# Interface review: a minibinder for a Paenibacillus phosphoglycerate mutase

The target is the 2,3-bisphosphoglycerate-dependent phosphoglycerate mutase of Paenibacillus.

Target sequence: MRTKLIFVRHAESTGPFVPELDRTRGLSERGQASLIRMGEMMGEVQIDHVVSSPYQRAMLTVQGLADARGLPVVCYDALRERQLHGSEYPLAGEEFHGAIQQSFEDKHFALPGGESFEEAQQRALPVIKQLLREHQGQTVVIGTHGNIMVMLLNAFDERYDYTFWRSTTMPDLYEAEFEGEQLMEVRRLWS

Starting binder sequence: MTAYEKLRAEVGKDYSEFFDYIDGLIARMGPEQAREFREALARAVRKYGGDDPRDALASQEFNYDIVHAAKILAAESEEERRRQ

In silico complex, binder last:
């Protein structure tokens, strides 16, 4: 029996990145509007559980799917975004994509105060394996973020790399089908 | 209205926390640098965003550049005042 994990990258958030406000920043008007379309697209999809990063933008993105089905949103801190650098590290904008690319090319690479690819993957992967073990044959929605989503998929198939990350949008939905812990198929639900 | 004030009004409340954060950094600049920075920021947002300034402000690369530049100018201005 196959288990389905639907990875959801959160919708567009309010404002640019502001370290002091990152955990609690919500969705922009465009992000909120996209949730109506997400609800319509997902209306007939069976969902048995909803989990999320505790960051508000991730919770808000999946809350409607949970509410429509009478399900709670269960949070796991380990599903939070990969920390790219510490708050005091002065990353220039021109370095942003290069730092992310380097993370995928060298899984030990980390900027000061940040997590490497390996560190982020290792802290989040146990939650994924727990969900697969506990919810065999069921469908679980997972509210999360762009980098950590791809790093988790990469644990099961290396084709999910920097190029794949560049192709994702806010929001985005990827249905991953598993037999046990073996990834069998991934399809994009968002269009 | 200044170009900065017009930009802030146009993009609306989704970006008010960002502009409040930037204003906090600008407040640490000298008055001439503050005026010049506001004008340069408004021009850069319109240039990078094209038809919709929200596209510039949603860009992580672009906003890192804005915050980085503001932090540098604020620190330099404070250092200059301490030497006078």

All structures and outcomes here are computed rather than measured, with a score for the predicted interface deciding each comparison.

## The target loops around F17 and P90

Round 1 makes two swaps in the binder's fifth helix, N63H/H68Y. In the starting design, N63 rests against target P16 and H68 against target P90. The variant is a better predicted binder and becomes the template, the design on which further swaps are made.

H63 now lies against target G15 and F17, while Y68 keeps target P90 and extends to A92. The larger rings probably cover more of these two loops, though this round cannot divide the credit between them.

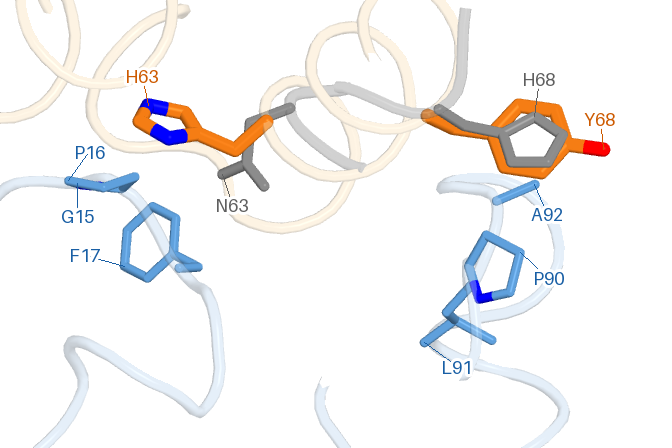
N63H/H68Y beside target G15 to F17 and P90 to A92, with old side chains in gray, new ones in orange and target residues in blue. Only one of the repeated predictions is pictured each time, with dashes for its possible hydrogen bonds; the text counts only contacts that most of the models share.

## Packing at target E12, T14 and F96

Round 2 tries A58V in the binder's fourth helix, where the alanine touches target E12. The design ranks higher, and V58 joins the template. Valine meets the same glutamate, and its extra methyl groups plausibly fill space along the nonpolar stem of that side chain. The gain comes even though binder D65 loosens against target G93 and binder Y68 against target A92.

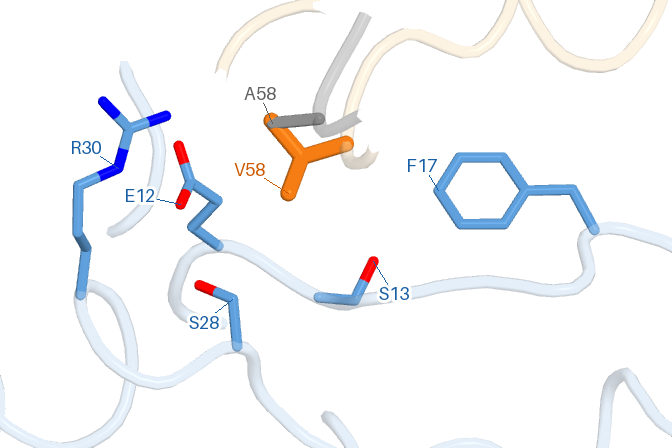
A58V with target E12, S13, F17, S28 and R30.

Round 3 brings Y15W/Q60I. Y15, in a binder loop, only grazes target T14 and S28, while Q60 in the fifth helix leans on target F17 and F96. This pair is predicted to bind better, and both swaps are carried forward.

W15 settles onto target T14, and I60 stays against target F96. Contacts also form from binder F18, Y21 and Y64 to target G15, L21 and F17, respectively. A broader ring at 15 and a fully nonpolar neighbor for the phenylalanine are both reasonable explanations, but neither swap is tested alone.

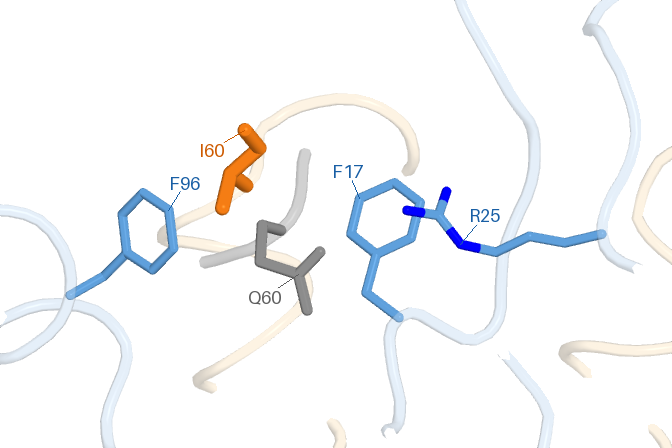
Q60I among target F17, R25 and F96.

## The binder's second helix, beside target P16

Round 4 tests E17G/R54S. Binder E17, in the second helix, makes only glancing contact with target G15, P16, T24 and R25. R54, in the fourth helix, forms a salt bridge with target E29. The result is far inferior by the score, and the template stays.

G17 just brushes target P16, and S54 does the same to target R30, with the salt bridge gone. Binder W15 gains target G15, but binder Y64 comes away from target F17. Either the lost charge pair or the glycine could be responsible.

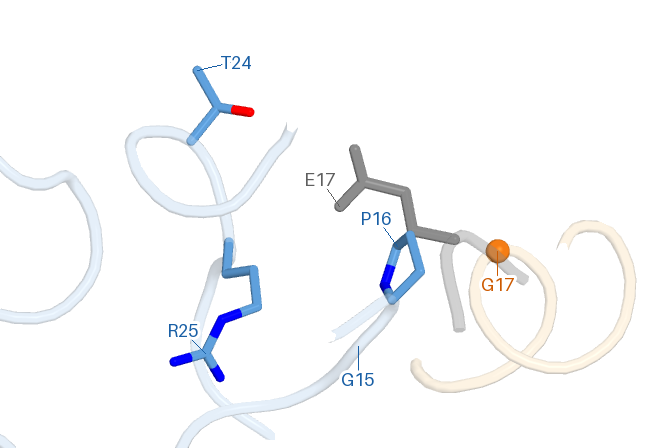
The E17G swap of this pair, near target G15, P16, T24 and R25.

Round 5 makes E17G alone, removing the same lightly touching glutamate while keeping binder R54. It is a much poorer predicted binder than the template and is dropped.

G17 again just reaches target P16, and the shifts at binder W15 and Y64 recur. Binder H63 also loses the hydrogen bond it makes in the template to the backbone of target F17. Since the glutamate has so little direct contact, a likely reason is that flexible glycine unsettles the helix and the fit around it. This swap suffices for a large loss, so the cost of R54S remains unknown.

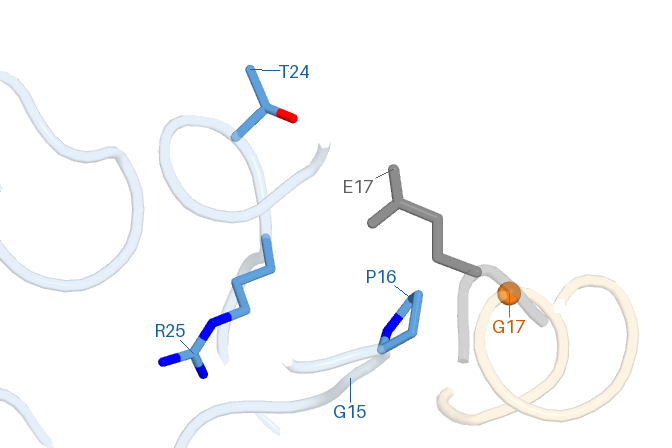
E17G on its own, with target G15, P16, T24 and R25.

## The polar contacts at target R30, H97 and E12

Round 6 introduces D55N/E61D. Binder D55 forms a salt bridge with target R30, and binder E61 lies against target G93 and H97, hydrogen bonding to the histidine. The variant ranks far lower and is set aside.

N55 holds target R30 by a hydrogen bond but has no charge to pair with it, and D61 touches target G93 without reaching H97. Binder H63 and Y64 lose their bond and packing, respectively, with target F17, and binder Y68 leaves target L91. Charge at 55 and length at 61 may both matter, in shares this round cannot settle.

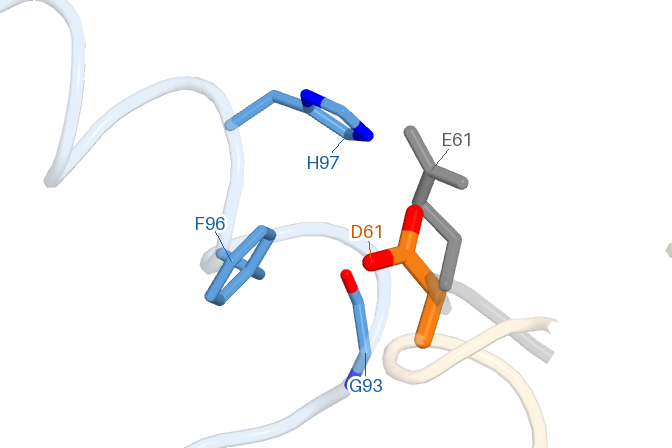
E61D next to target G93, F96 and H97.

Round 7 replaces only the binder aspartate that pairs with target R30, through D55W. The design is predicted to bind worse, so D55 stays. Tryptophan does lie against the arginine, as aromatic rings often do, but that apparently cannot make up for the salt bridge. Both replacements at this position fit a preference for negative charge.

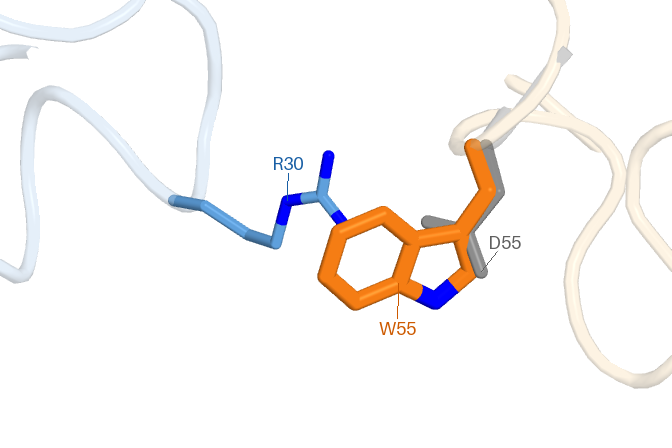
D55W beside target R30.

Round 8 combines V58R/I72A. V58 sits against target E12, while I72, in the binder's fifth helix, has no lasting contact with the target. This is a far poorer predicted binder, and neither swap is kept.

R58 makes a salt bridge with target E12 but also presses its positive charge close to target R30, which loses its bridge to binder D55. Binder E61 no longer rests on target H97, and binder H63 loses its backbone hydrogen bond. A72 stays clear of the target. The design falls despite further new contacts, binder D14 against target T14 and a bridge from binder K47 to target E94. The arginine probably disrupts more than it adds, a reason to check all the neighbors of any new charge.

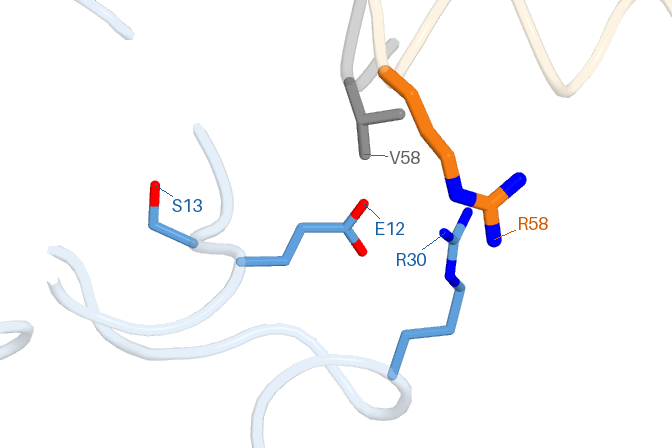
V58R with target E12, S13 and R30.

Round 9 revisits both positions with V58I/I72D, again replacing the valine on target E12 and the isoleucine with no regular partner. The ranking is essentially unchanged, and the template stands. I58 touches target E12 as valine does, and D72 finds no stable contact. Barring effects that cancel, position 58 accepts either branched hydrophobic residue and position 72 is tolerant, which points toward the arginine as the trouble in round 8.

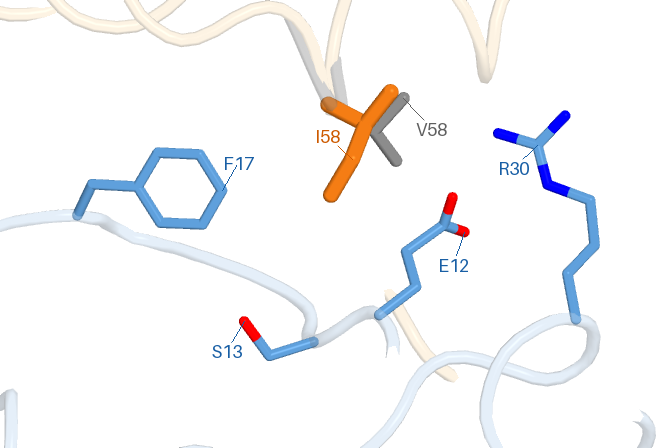
V58I with target E12, S13, F17 and R30.

## The binder's first helix

Round 10 makes K6R, at a binder lysine with no persistent target contact. The variant ranks about level with the template and is not adopted. Arginine keeps the charge and likewise finds no partner, which probably explains the indifference.

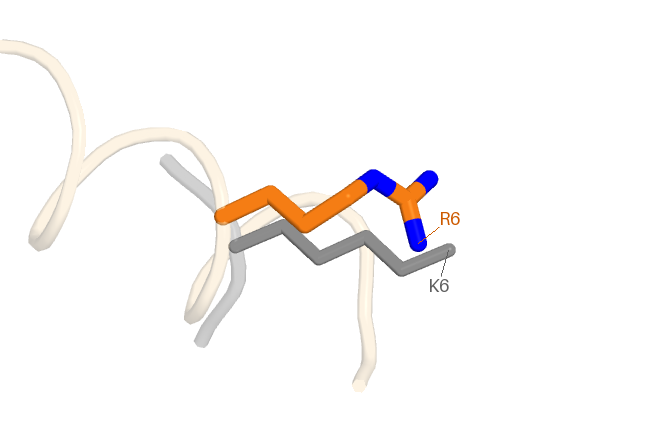
K6R, with no target residue near enough to draw.

Round 11 tries A9E, at a binder alanine that also lacks a regular target partner. Predicted binding is about the same, and the template keeps its alanine. E9 does not engage the target either, so an added negative charge seems to matter little here.

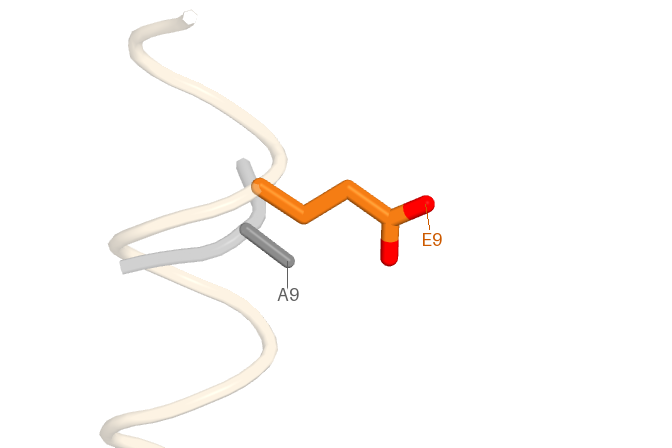
A9E, with no target residue within drawing range.

## The target's T14 to F17 loop and E29

Round 12 pairs A42V/H63T. A42, in the binder's third helix, makes no consistent target contact, while H63 lies against target F17 and hydrogen bonds to its backbone. The pair is inferior by the score and is discarded.

T63 still touches target F17 but lacks the hydrogen bond, and V42 stays out of the interface. Threonine is probably too short to reach the backbone, although an effect of V42 on the binder's fold cannot be excluded.

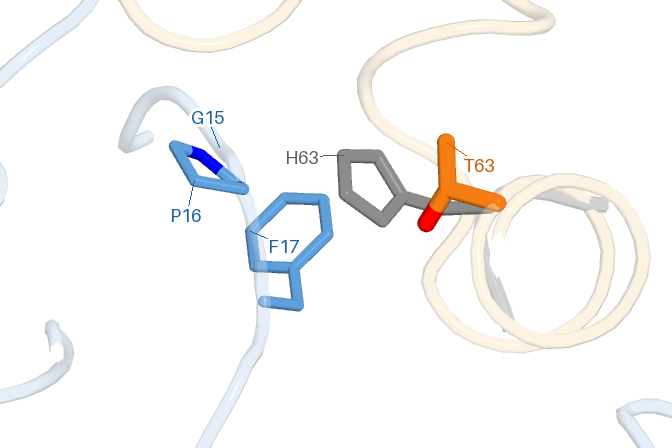
H63T beside target G15, P16 and F17.

Round 13 tests W15V/I72W. Binder W15 rests on target T14, and I72 has no settled target contact. The design is predicted to bind much worse, leaving the template in place.

V15 touches target T14 and P16, and W72 gains no stable partner. Nearby, binder D14 loses its hydrogen bond to the backbone of target E29, and binder F18 and Y21 slip off target G15 and P16, respectively. The large ring at 15 may hold this whole stretch in position. The apparent tolerance of 72 in round 9 supports that reading, but a bulky tryptophan there could carry its own cost.

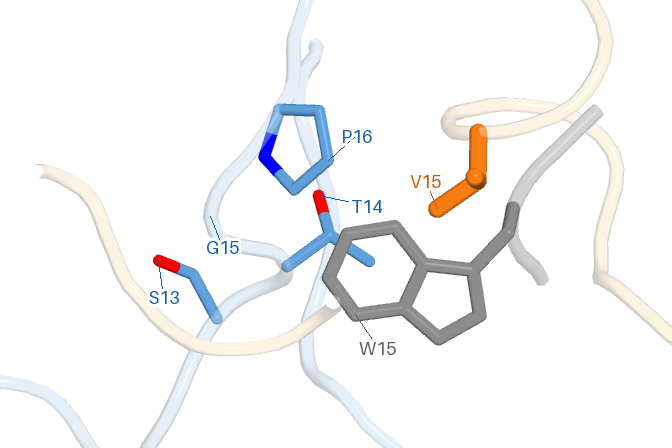
W15V along target S13, T14, G15 and P16.

## The target's P90 to G93 stretch

Round 14 makes D14K/Y68D. Binder D14 hydrogen bonds to the backbone of target E29, close to that residue's own negative charge, and binder Y68 spans target P90, L91 and A92. The variant ranks much lower and is not retained.

The prediction cannot place this binder reliably on the target, so there are no new contacts to explain the result. Lysine might be expected to relieve the repulsion at target E29, but the pair also removes a hydrogen bond acceptor and a broad ring, and either loss could contribute.

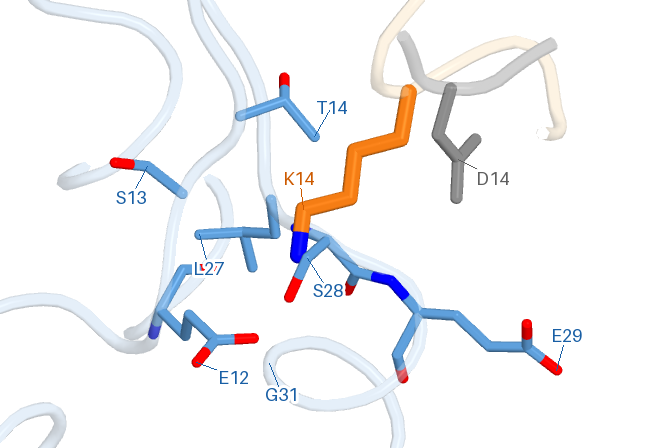
D14K, with the variant laid onto the template's pose, near target E12 to T14, L27 to E29 and G31.

Round 15 changes only the binder tyrosine that covers target P90 to A92, with Y68E. It gives a poorer predicted binder, and Y68 stays. Glutamate scarcely reaches target P90, while binder F18 parts from target G15 and binder Y64 from target F17. A charged, flexible side chain seems ill suited to this nonpolar patch, which suggests that Y68D accounts for some of the previous loss.

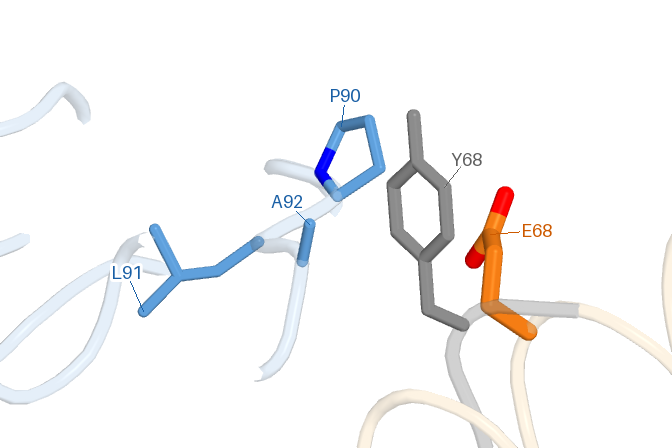
Y68E facing target P90, L91 and A92.

Round 16, Y68H, puts the starting histidine back in place of the tyrosine on those same target residues. The design ranks lower, so the template is unchanged. H68 touches target P90 and A92 and hydrogen bonds to the P90 backbone, but misses L91. Covering the patch appears to be worth more than the added bond. This single reversal also suggests that H68Y contributes to the gain in round 1.

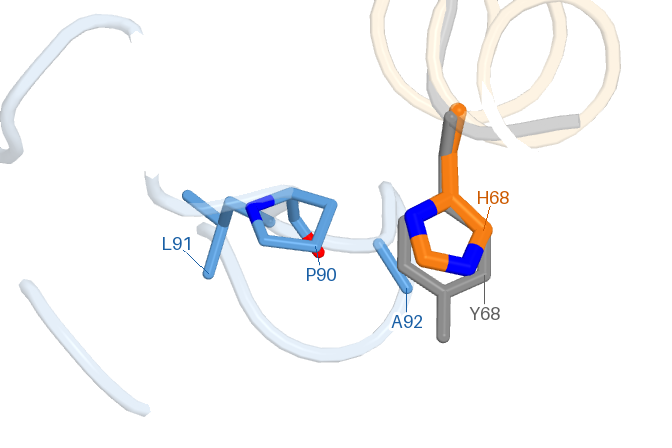
Y68H facing target P90, L91 and A92.

Round 17 tries D65Y in the binder's fifth helix, where the aspartate hydrogen bonds to the backbone of target G93. By the score the variant is far inferior, and it is not taken forward.

Y65 only skims target G93 and E94, and binder Y64 loses target F17. G93 begins a target helix, where exposed backbone NH groups generally favor a short, negatively charged acceptor. Aspartate likely caps that helix end in a way the bulky tyrosine cannot.

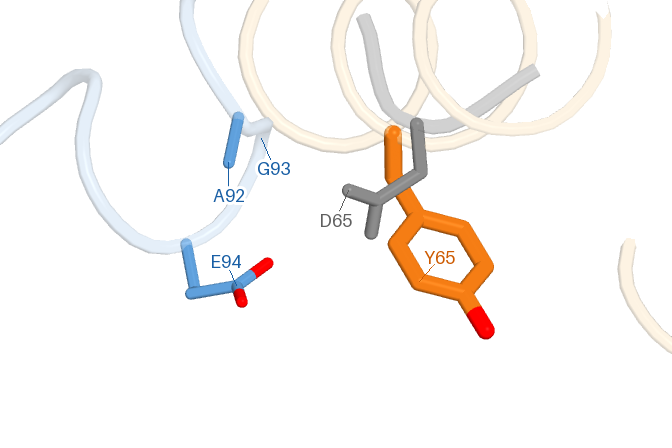
D65Y near target A92, G93 and E94.

## The whole interface

The best design is the template from round 3, carrying Y15W/A58V/Q60I/N63H/H68Y. It ranks far higher than the starting design, and its interface is predicted with confidence.

Final binder sequence: MTAYEKLRAEVGKDWSEFFDYIDGLIARMGPEQAREFREALARAVRKYGGDDPRDALVSIEFHYDIVYAAKILAAESEEERRRQ

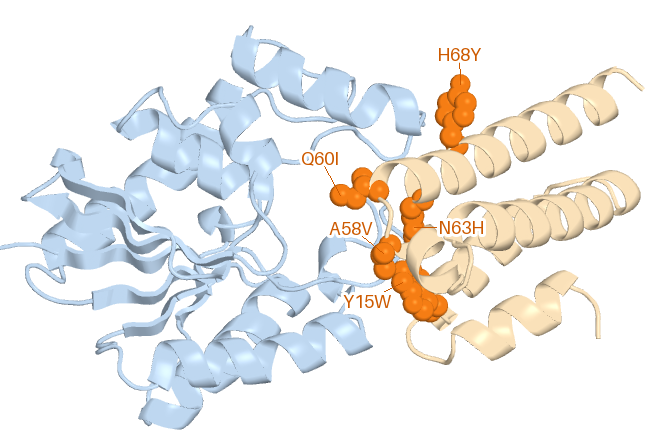
The final complex, with the target in pale blue, the binder in pale orange and the side chains that differ from the start as orange spheres.

The predictions favor broad rings over the target's loops: binder Y68 across target P90 to A92 and, on evidence from paired swaps, W15 on target T14 and H63 at target F17. They also favor a branched hydrophobic residue, valine or probably isoleucine, at binder position 58 against target E12. Binder F18, Y21, I60 and Y64 add further packing, though none is tested individually.

Around this packing, the predictions favor acidic binder residues with specific partners: D55 for target R30, D65 for the backbone of target G93, and probably E61, long enough to reach target H97. Binder E17 is worth keeping despite its light contact, whereas positions 6 and 9, and perhaps 72, leave room for change.

The binder changes to avoid are glycine at 17, aromatic replacements for the aspartates at 55 and 65, and smaller or acidic residues at 68. With less certainty, the same goes for shorter side chains at 15, 61 and 63, and for a positive charge at 58 beside target R30.